Target, a DUF402 domain-containing protein from unclassified Chloroflexota: MSLHWSAGDIIVMRGIWRGKLWWACPAYVVRDSAELLALYWPAGTPTHSPIKRPTVQDELDNRIELIDRKWTDNDVLSLNTLGAAFSLEIMWEASTHNLRCWYVHLQEPLRRTRIGFDTMDQMLDIIISPDRSCWSWKDEDEFDEAEAVGVYSHEKANSIRAEADRVIALLNANASPFCDGWEVWNPPLKWTTPGFPDGWEKLPIE

Starting nanobody, numbered sequentially along the chain: QVQLQESGGGLVQPGGSLRLSCAASGTISNFIIGGWYRQAPGKERELVASIFINGITTYAESVEGRFTISRDNVKNTLYLQMNSLKPEDTAMYYCRDEIDESWGQGTQVTVSS

Folding the sequences together gives this model.
């Protein structure tokens, strides 16, 4: 039986790599349905995140050190099709409300937990212009290095590239979730910065 | 690491023009999204203009029509052409690589009659 969250609930997203926590971020649930998980976190949201940006060698060695920090100057709406191996993030510059970009994270499909969702970034990202007319890879060289040194098998790396190609096809076709108007969505005025629920750090890692 | 260096600031009369430059050094920044910010004395730092790698731009309302952000992909350099300058444009101007979150050290622009 699946747990579904209600709009306005606060959940915790966790990045889990090879049995270890790599990051955590609370978020508001905007929608949790069979077809779409939409999550929101504004600038200033507390996070538990790497003290420095991890290298490919850090991932290979499963070496990470985390610190409490705050999400910086973007407001983020994350759009997720459950079962898909990517998230689509709409990012606004917090001080101006200008749409900065659409940011695609290739990632493990989300896994539901008692307090939210687990995933892990797969190093490859797509940055899409505000009007969706063009896009660019981010960290492609690091991704290729990760494959070369064995963080990802050749087969896994090819599956990640295939998912990226599928997202680009959705973009080019102006298909959901790109065409659904989420870029003009606004959070309810009463939503402030979400916080970590008590005891979040005690949830086991499966 | 990206090292960003602004140049082109200075003293100018109202109605004048300046062109700011931001060069990346040390580590190659490709400015997938490049930004110019400014901070006037006693004020918060604010976004002035941004440009995507393909040339698509956005501007703060206060500078639209007067400022032009641009980029040279070969030199990996970000520019801000500032025309019709006003005293309220007086500020320290900073470039930023928005994706890497790297800042330059700033260049002063002073518009004084």
């Amino acid at each position: 039986m699946s747990l579904h969250w209600s709009a306005g609930d606060i959940i915790v997203m966790r990045g889990i790599w090879r049995g270890k926590l790599w990051w955590a971020c609370p978020a508001y649930v905007v929608r949790d349905s069979a077809e779409l998980l939409a999550l929101y976190w504004p600038a200033g949201t507390p996070t538990h995140s790497p003290i420095k940006r991890p290298t490919v060698q850090d991932e290979l060695d499963n070496r990470i050190e985390l610190i409490d920090r705050k999400w910086t100057d973007n407001d983020v709406l994350s759009l997720n099709t459950l079962g898909a191996a990517f998230s689509l993030e709409i990012m606004w510059e917090a001080s101006t409300h200008n749409l900065r970009c659409w940011y695609v994270h290739l990632q493990e499909p989300l896994r539901r937990t008692r307090i939210g969702f687990d995933t892990m970034d797969q190093m490859l990202d797509i940055i899409i212009s505000p009007d969706r007319s063009c896009w660019s890879w981010k960290d492609e060289d690091e991704f290729d290095e990760a494959e070369a040194v064995g963080v990802y098998s050749h087969e896994k790396a090819n599956s990640i590239r295939a998912e990226a190609d599928r997202v680009i096809a959705l973009l080019n076709a102006n298909a959901s979730p790109f065409c659904d108007g989420w870029e003009v969505w606004n959070p309810p005025l009463k939503w402030t910065t979400p916080g970590f629920p008590d005891g979040w750090e005690k949830l086991p890692i499966e | 690491q990206v090292q960003l260096q602004e140049s082109g600031g200075g003293l100018v009369q109202p109605g004048g023009s300046l062109r700011l430059s931001c060069a990346a050094s040390g580590t190659i920044s490709n400015f997938i999204i490049g930004g110019w910010y400014r901070q006037a004395p006693g004020k918060e730092r604010e976004l002035v203009a941004s440009i995507f790698i393909n040339g698509i731009t956005t501007y703060a309302e206060s500078v639209e029509g007067r400022f032009t952000i641009s980029r040279d992909n070969v030199k990996n350099t970000l520019y801000l052409q500032m025309n019709s300058l006003k005293p309220e444009d007086t500020a320290m101007y900073y470039c930023r690589d928005e994706i890497d979150e790297s800042w330059g050290q700033g260049t002063q622009v002073t518009v004084s009659s």

All structures and binding effects described here were predicted by computation, and none was measured in a laboratory.

## Round 1: Glu101→His

Binder Glu101, in CDR3, only grazed the target's loop residue Thr72. What Glu101→His did to predicted binding was weaken it. The histidine packed against Thr72, and binder Asp100 gained a salt bridge to target Lys138. These added contacts did not explain the decline, and the starting design remained the current lead.

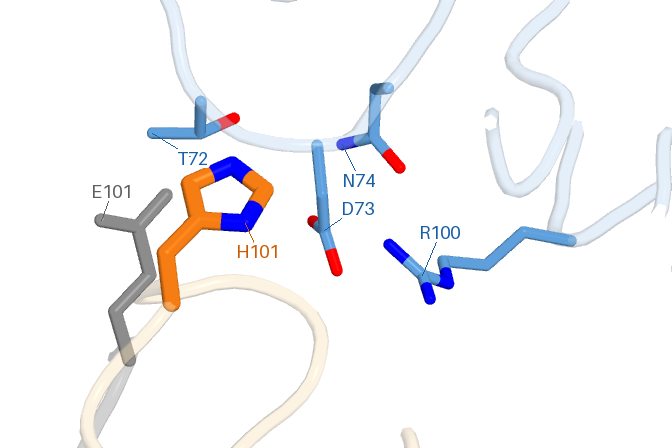
Glu101→His near target Thr72, Asp73, Asn74 and Arg100, with the old side chain gray, the new one orange and target residues blue. Here and below, any dashes link polar atoms that lie close in one sampled model; the text follows the consensus of the predictions, so the two can differ.

## Round 2: Glu98→Asp

Binder Glu98, in CDR3, lay against Arg100 on a target strand and formed a salt bridge with it. Set against the current lead, the Glu98→Asp variant was predicted to bind tighter. Aspartate kept both interactions. Being one methylene shorter, it may have held the same charge in place with less flexibility to lose on binding. The mutation was carried forward.

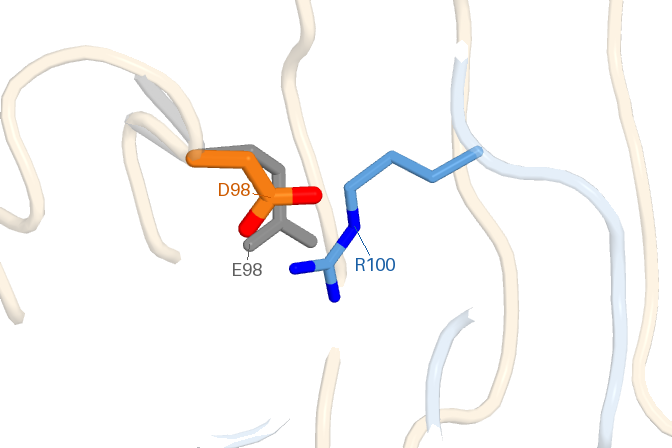
Glu98→Asp beside target Arg100.

## Round 3: Thr58→Phe/Asp98→Asn

Binder Thr58, in CDR2, brushed target Asn98 and Leu99, while binder Asp98 paired with target Arg100. The modelled binding of Thr58→Phe/Asp98→Asn was weaker than that of the current lead.

Phe58 packed on target Pro130. The new asparagine still lay against Arg100, and both it and binder Tyr37 hydrogen-bonded to target Glu93, but a neutral amide could not keep the salt bridge. That loss was a plausible cause, although the two mutations could not be separated. Neither was kept.

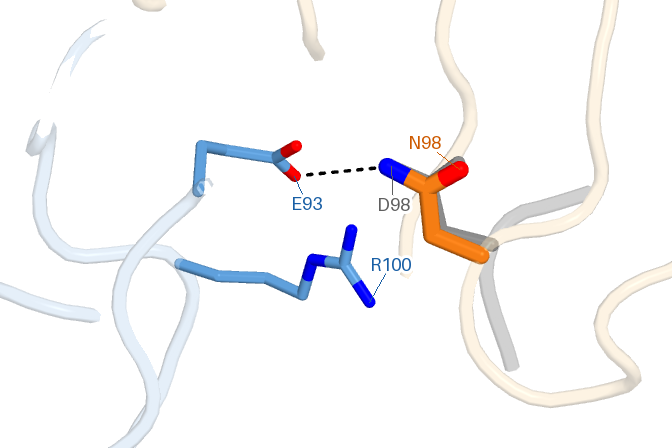
Asp98→Asn with target Glu93 and Arg100.

## Round 4: Phe52→Leu/Thr58→Phe

Binder Phe52, in CDR2, covered target Ile127, Ile128, Ser129 and Cys134, where a strand runs into a loop; Thr58 made only light contact with the target. For Phe52→Leu/Thr58→Phe, the predicted affinity fell sharply. The variant could not be placed reliably on the target and was dropped. Since Phe58 had allowed a defined complex in round 3, suspicion fell on the lost ring at position 52, though this pair could not prove it.

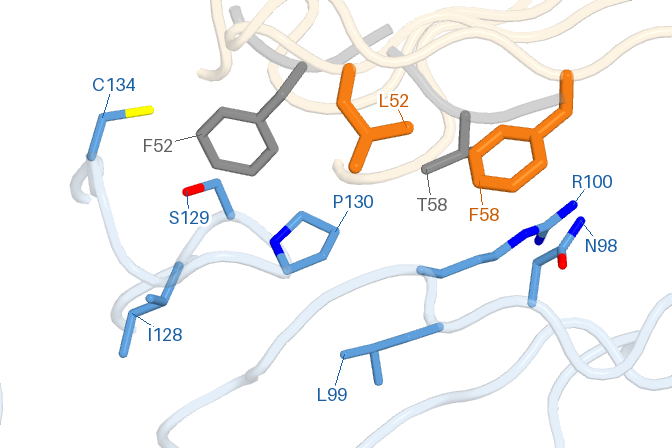
Phe52→Leu/Thr58→Phe near target Asn98, Arg100, Ile128, Ser129, Pro130 and Cys134.

## Round 5: Ile33→Gln

Binder Ile33, in CDR1, nestled against the target's strand residues Arg100, Cys101 and Ile127. The effect of Ile33→Gln was to weaken predicted binding greatly. No dependable binding geometry emerged. A long, flexible, polar side chain was probably a poor substitute for isoleucine's compact, branched hydrocarbon shape, and Ile33 stayed.

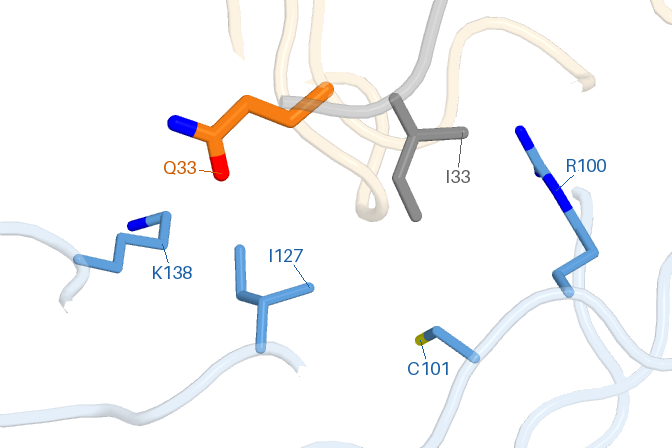
Ile33→Gln near target Arg100, Cys101, Ile127 and Lys138.

## Round 6: Tyr59→His

Binder Tyr59, in CDR2, made a backbone hydrogen bond to target Asn98. Compared in the model, Tyr59→His and the current lead bound about equally. His59 had no persistent contact with the target, which suggested that the hydrogen bond contributed little. The lead kept its tyrosine.

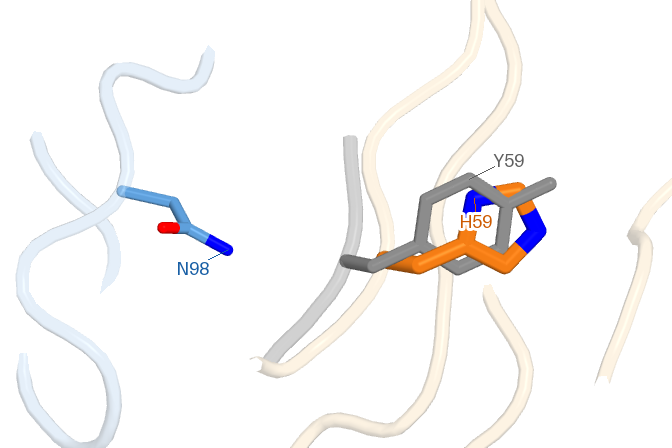
Tyr59→His beside target Asn98.

## Round 7: Ile32→Leu/Phe52→Gly

Binder Ile32, in CDR1, rested on target Ile127 and Ser136, and Phe52 covered the adjoining patch, including Ile127 and Cys134. The computed binding of Ile32→Leu/Phe52→Gly was far weaker than the current lead's. Its position on the target became uncertain. Glycine removed the whole aromatic side chain, a likely reason, but the share due to Leu32 was unknown. Both mutations were discarded.

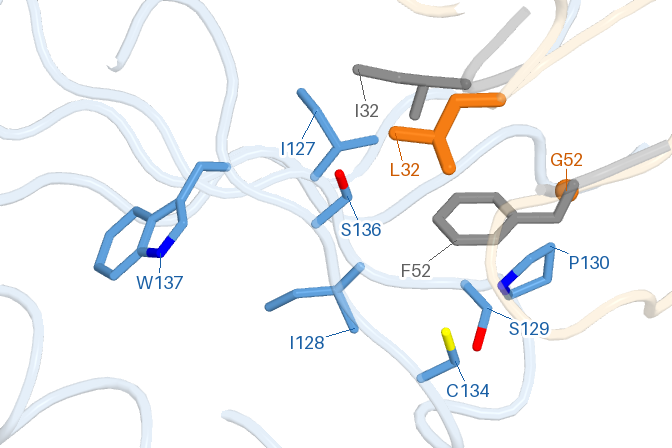
Ile32→Leu/Phe52→Gly laid onto the earlier design's pose, near target Ile127, Ile128, Ser129, Cys134 and Ser136.

## Round 8: Asn54→Asp

Binder Asn54, in CDR2, sat against target Cys134. With Asn54→Asp, the expected affinity declined steeply. Aspartate still packed on Cys134, so the contacts alone gave no explanation. It has nearly asparagine's shape but carries a negative charge and lacks the amide's hydrogen-bond donor, either of which might have been costly beside a loop containing target Asp131. Asn54 was retained.

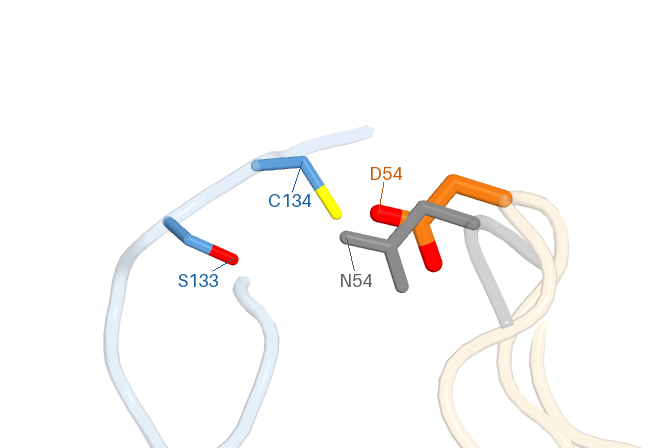
Asn54→Asp with target Ser133 and Cys134.

## Round 9: Ile56→Leu

Binder Ile56, in CDR2, skimmed the target's loop residues Ser129, Asp131 and Ser133. What Ile56→Leu did was strengthen predicted binding. Leucine packed on target Pro130, and elsewhere binder Glu101 settled against target Thr72. Moving the branch one carbon farther from the backbone probably let the side chain meet the nonpolar proline ring. This variant became the current lead.

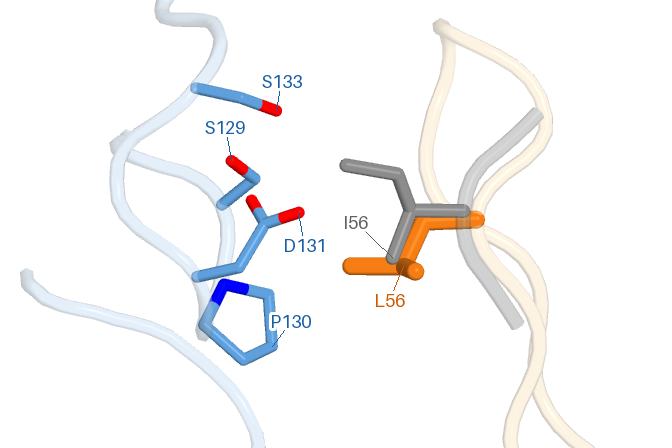
Ile56→Leu beside target Ser129, Pro130, Asp131 and Ser133.

## Round 10: Ile33→Leu

In the current lead, binder Ile33 packed against target Arg100 and Cys101. Next to that lead, Ile33→Leu was predicted to bind much more weakly. The model found no trustworthy arrangement for the complex, and the mutation was rejected. Leucine matches isoleucine in size and nonpolar character, so this position apparently depended on shape, perhaps on branching close to the backbone.

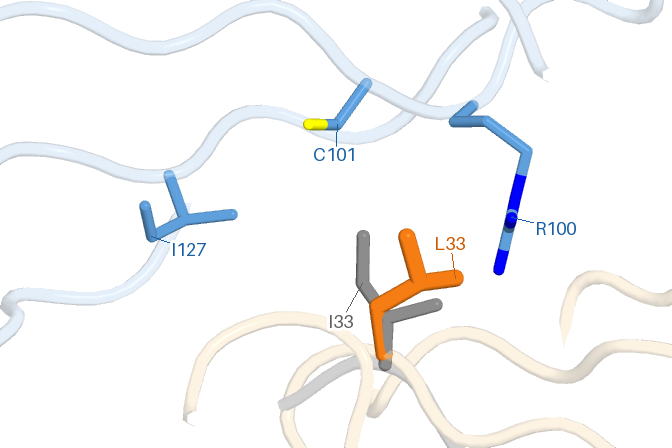
Ile33→Leu near target Arg100, Cys101 and Ile127.

## Round 11: Ile33→Pro

Binder Ile33, still against target Arg100 and Cys101, was next exchanged for proline. The modelled binding of Ile33→Pro was far below that of the current lead. Again the docking was unresolved. Proline lacks isoleucine's shape and also restricts the backbone, which may have distorted CDR1. Like the glutamine and leucine results, this pointed to a closely fitted site, and isoleucine remained.

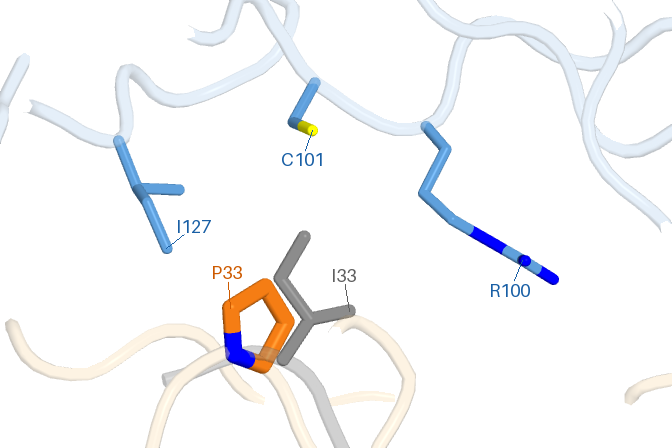
Ile33→Pro near target Arg100, Cys101 and Ile127.

## Round 12: Phe31→Ile/Thr57→Ala

Neither binder Phe31, in CDR1, nor Thr57, in CDR2, touched the target consistently. For Phe31→Ile/Thr57→Ala, the predicted affinity improved. The replacements made no lasting target contact either, leaving the gain unexplained by contacts. An indirect effect on the neighboring binding residues was possible, but neither mutation could be credited alone. Both were carried forward.

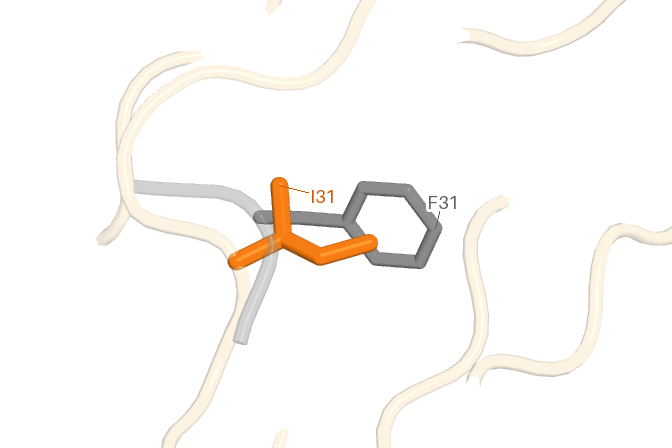
Phe31→Ile, with no target residue close enough to be drawn.

## Round 13: Ile32→Gln

Binder Ile32 now lay across the target's strand residues Ile127, Ser136 and Lys138. What Ile32→Gln did to computed binding was weaken it severely. Glutamine still touched Ile127 and made a hydrogen bond to Ser136, but no longer packed on Lys138. The new bond probably could not repay the loss of a closely fitting nonpolar side chain, since an amide must shed water to enter an interface. Ile32 was kept.

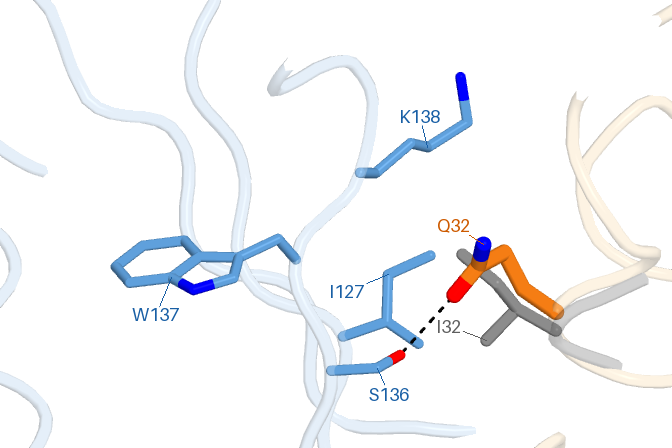
Ile32→Gln with target Ile127, Ser136, Trp137 and Lys138.

## Round 14: Gly34→Met/Ile53→Met

Binder Gly34, in CDR1, had no regular target contact, and Ile53, in CDR2, only just reached target Cys134. Against the current lead, Gly34→Met/Ile53→Met was predicted to bind tighter.

Met53 packed on target Ser136, and binder Asn54 gained a hydrogen bond to target Ser133, while Met34 made no sustained target contact. Methionine's longer reach at position 53 may have helped, as might an internal effect of Met34. The pair entered the lead together, with their contributions unresolved.

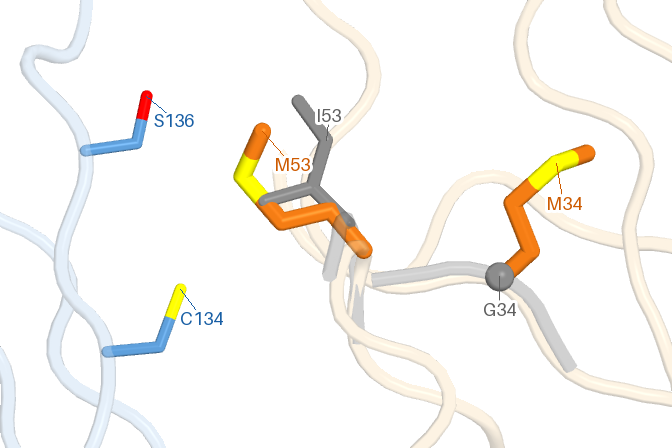
Gly34→Met/Ile53→Met with target Cys134 and Ser136.

## Round 15: Leu56→Phe

Binder Leu56 rested on target Pro130 and Asp131. The expected binding of Leu56→Phe was on par with the current lead's. Phenylalanine touched the same residues, while binder Ile32 lost its packing on target Lys138. This loop seemed to accept either nonpolar side chain without rewarding extra bulk, so Leu56 stayed.

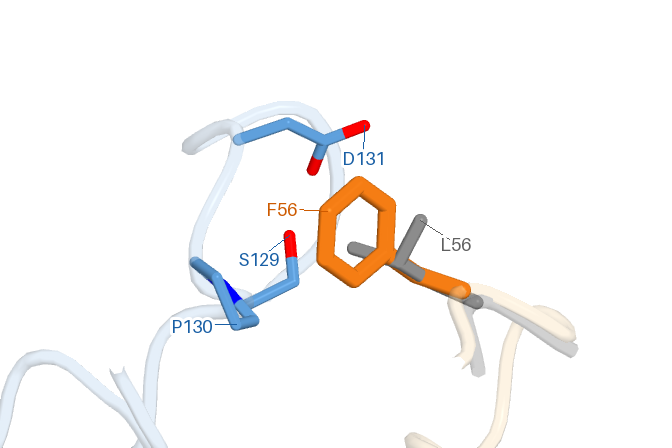
Leu56→Phe beside target Ser129, Pro130 and Asp131.

## Round 16: Phe52→Leu

Binder Phe52 still spanned target Ile127, Ile128, Ser129 and Cys134, and this time it was mutated alone. For Phe52→Leu, the predicted affinity dropped dramatically. No reliable bound orientation remained, showing that this mutation was enough to produce the effect seen in round 4. The patch likely needed a broad, flat ring that neither leucine nor glycine could supply. Phe52 was retained.

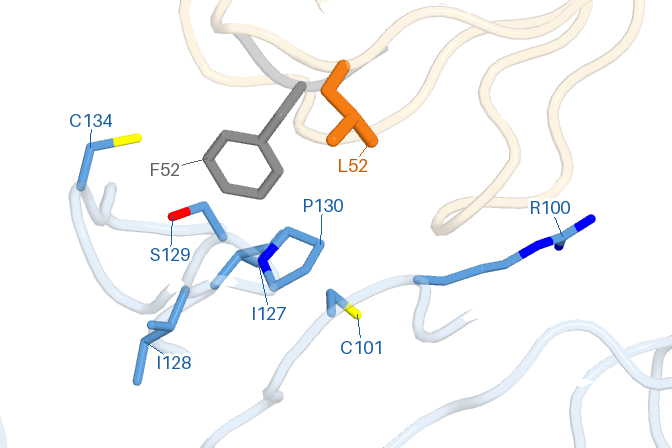
Phe52→Leu near target Arg100, Cys101, Ile127, Ile128, Ser129, Pro130 and Cys134.

## Round 17: Asn54→Ser

Binder Asn54 hydrogen-bonded to target Ser133 and packed on Cys134. The effect of Asn54→Ser was to weaken predicted binding. Serine kept the Cys134 contact but lost the hydrogen bond, and binder Thr58 no longer packed on target Asn98. Together with the larger penalty for aspartate, this suggested that the site preferred a neutral side chain with an amide's reach. The mutation was not adopted.

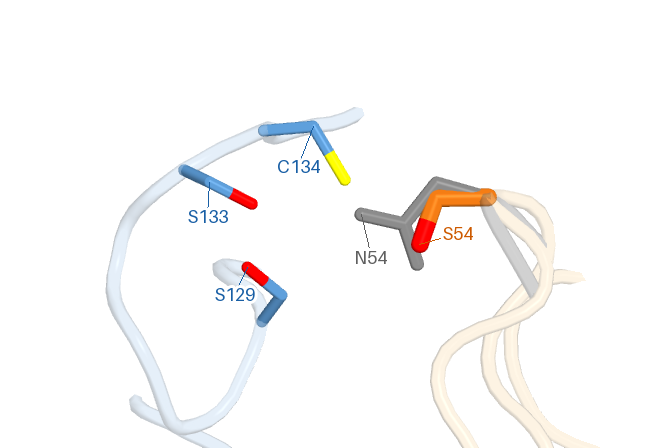
Asn54→Ser with target Ser129, Ser133 and Cys134.

## The final design and the target's preferences

The best design came from round 14 and was predicted to bind far better than the start, with a confidently modelled interface. It carried Phe31→Ile/Gly34→Met/Ile53→Met/Ile56→Leu/Thr57→Ala/Glu98→Asp.

Final sequence: QVQLQESGGGLVQPGGSLRLSCAASGTISNIIIMGWYRQAPGKERELVASIFMNGLATYAESVEGRFTISRDNVKNTLYLQMNSLKPEDTAMYYCRDDIDESWGQGTQVTVSS

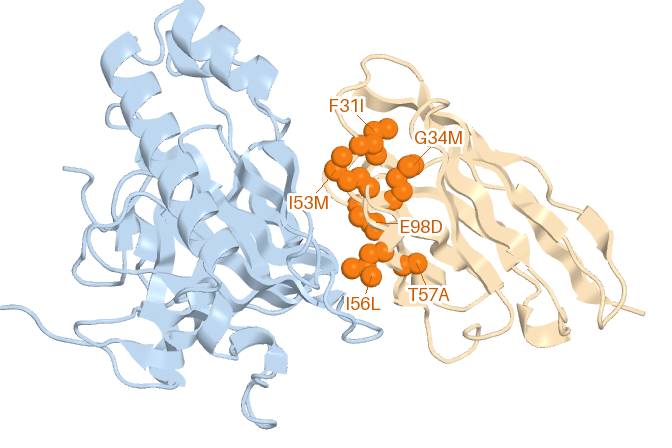
The final complex, with the target pale blue, the binder pale orange and side chains that differ from the start as orange spheres.

The predictions favored a precisely shaped nonpolar center: binder Ile32 and Phe52 around target Ile127, and Ile33 against target Arg100 and Cys101. Along the adjoining target loop, they favored a neutral amide at binder position 54 for Ser133 and Cys134, and leucine or phenylalanine at 56 for Pro130. Binder Met53 on target Ser136 was favored as part of a pair.

Around this center, the predictions favored a short acidic side chain at binder position 98, facing target Arg100. The final model also held salt bridges from binder Arg96 to target Asp73 and from binder Asp100 to target Arg53 and Lys138, a hydrogen bond from binder Tyr37 to target Arg100, and packing of binder Ile99 on target Tyr103, Ile127 and Lys138. None of these binder residues was tested by mutation.

The changes to avoid, according to the predictions, were removing the ring at binder position 52, replacing Ile33 even with leucine, putting polar glutamine at 32, charging or shortening Asn54, and placing histidine at 101. Extra contacts alone did not ensure better predicted binding; shape and charge had to suit the site.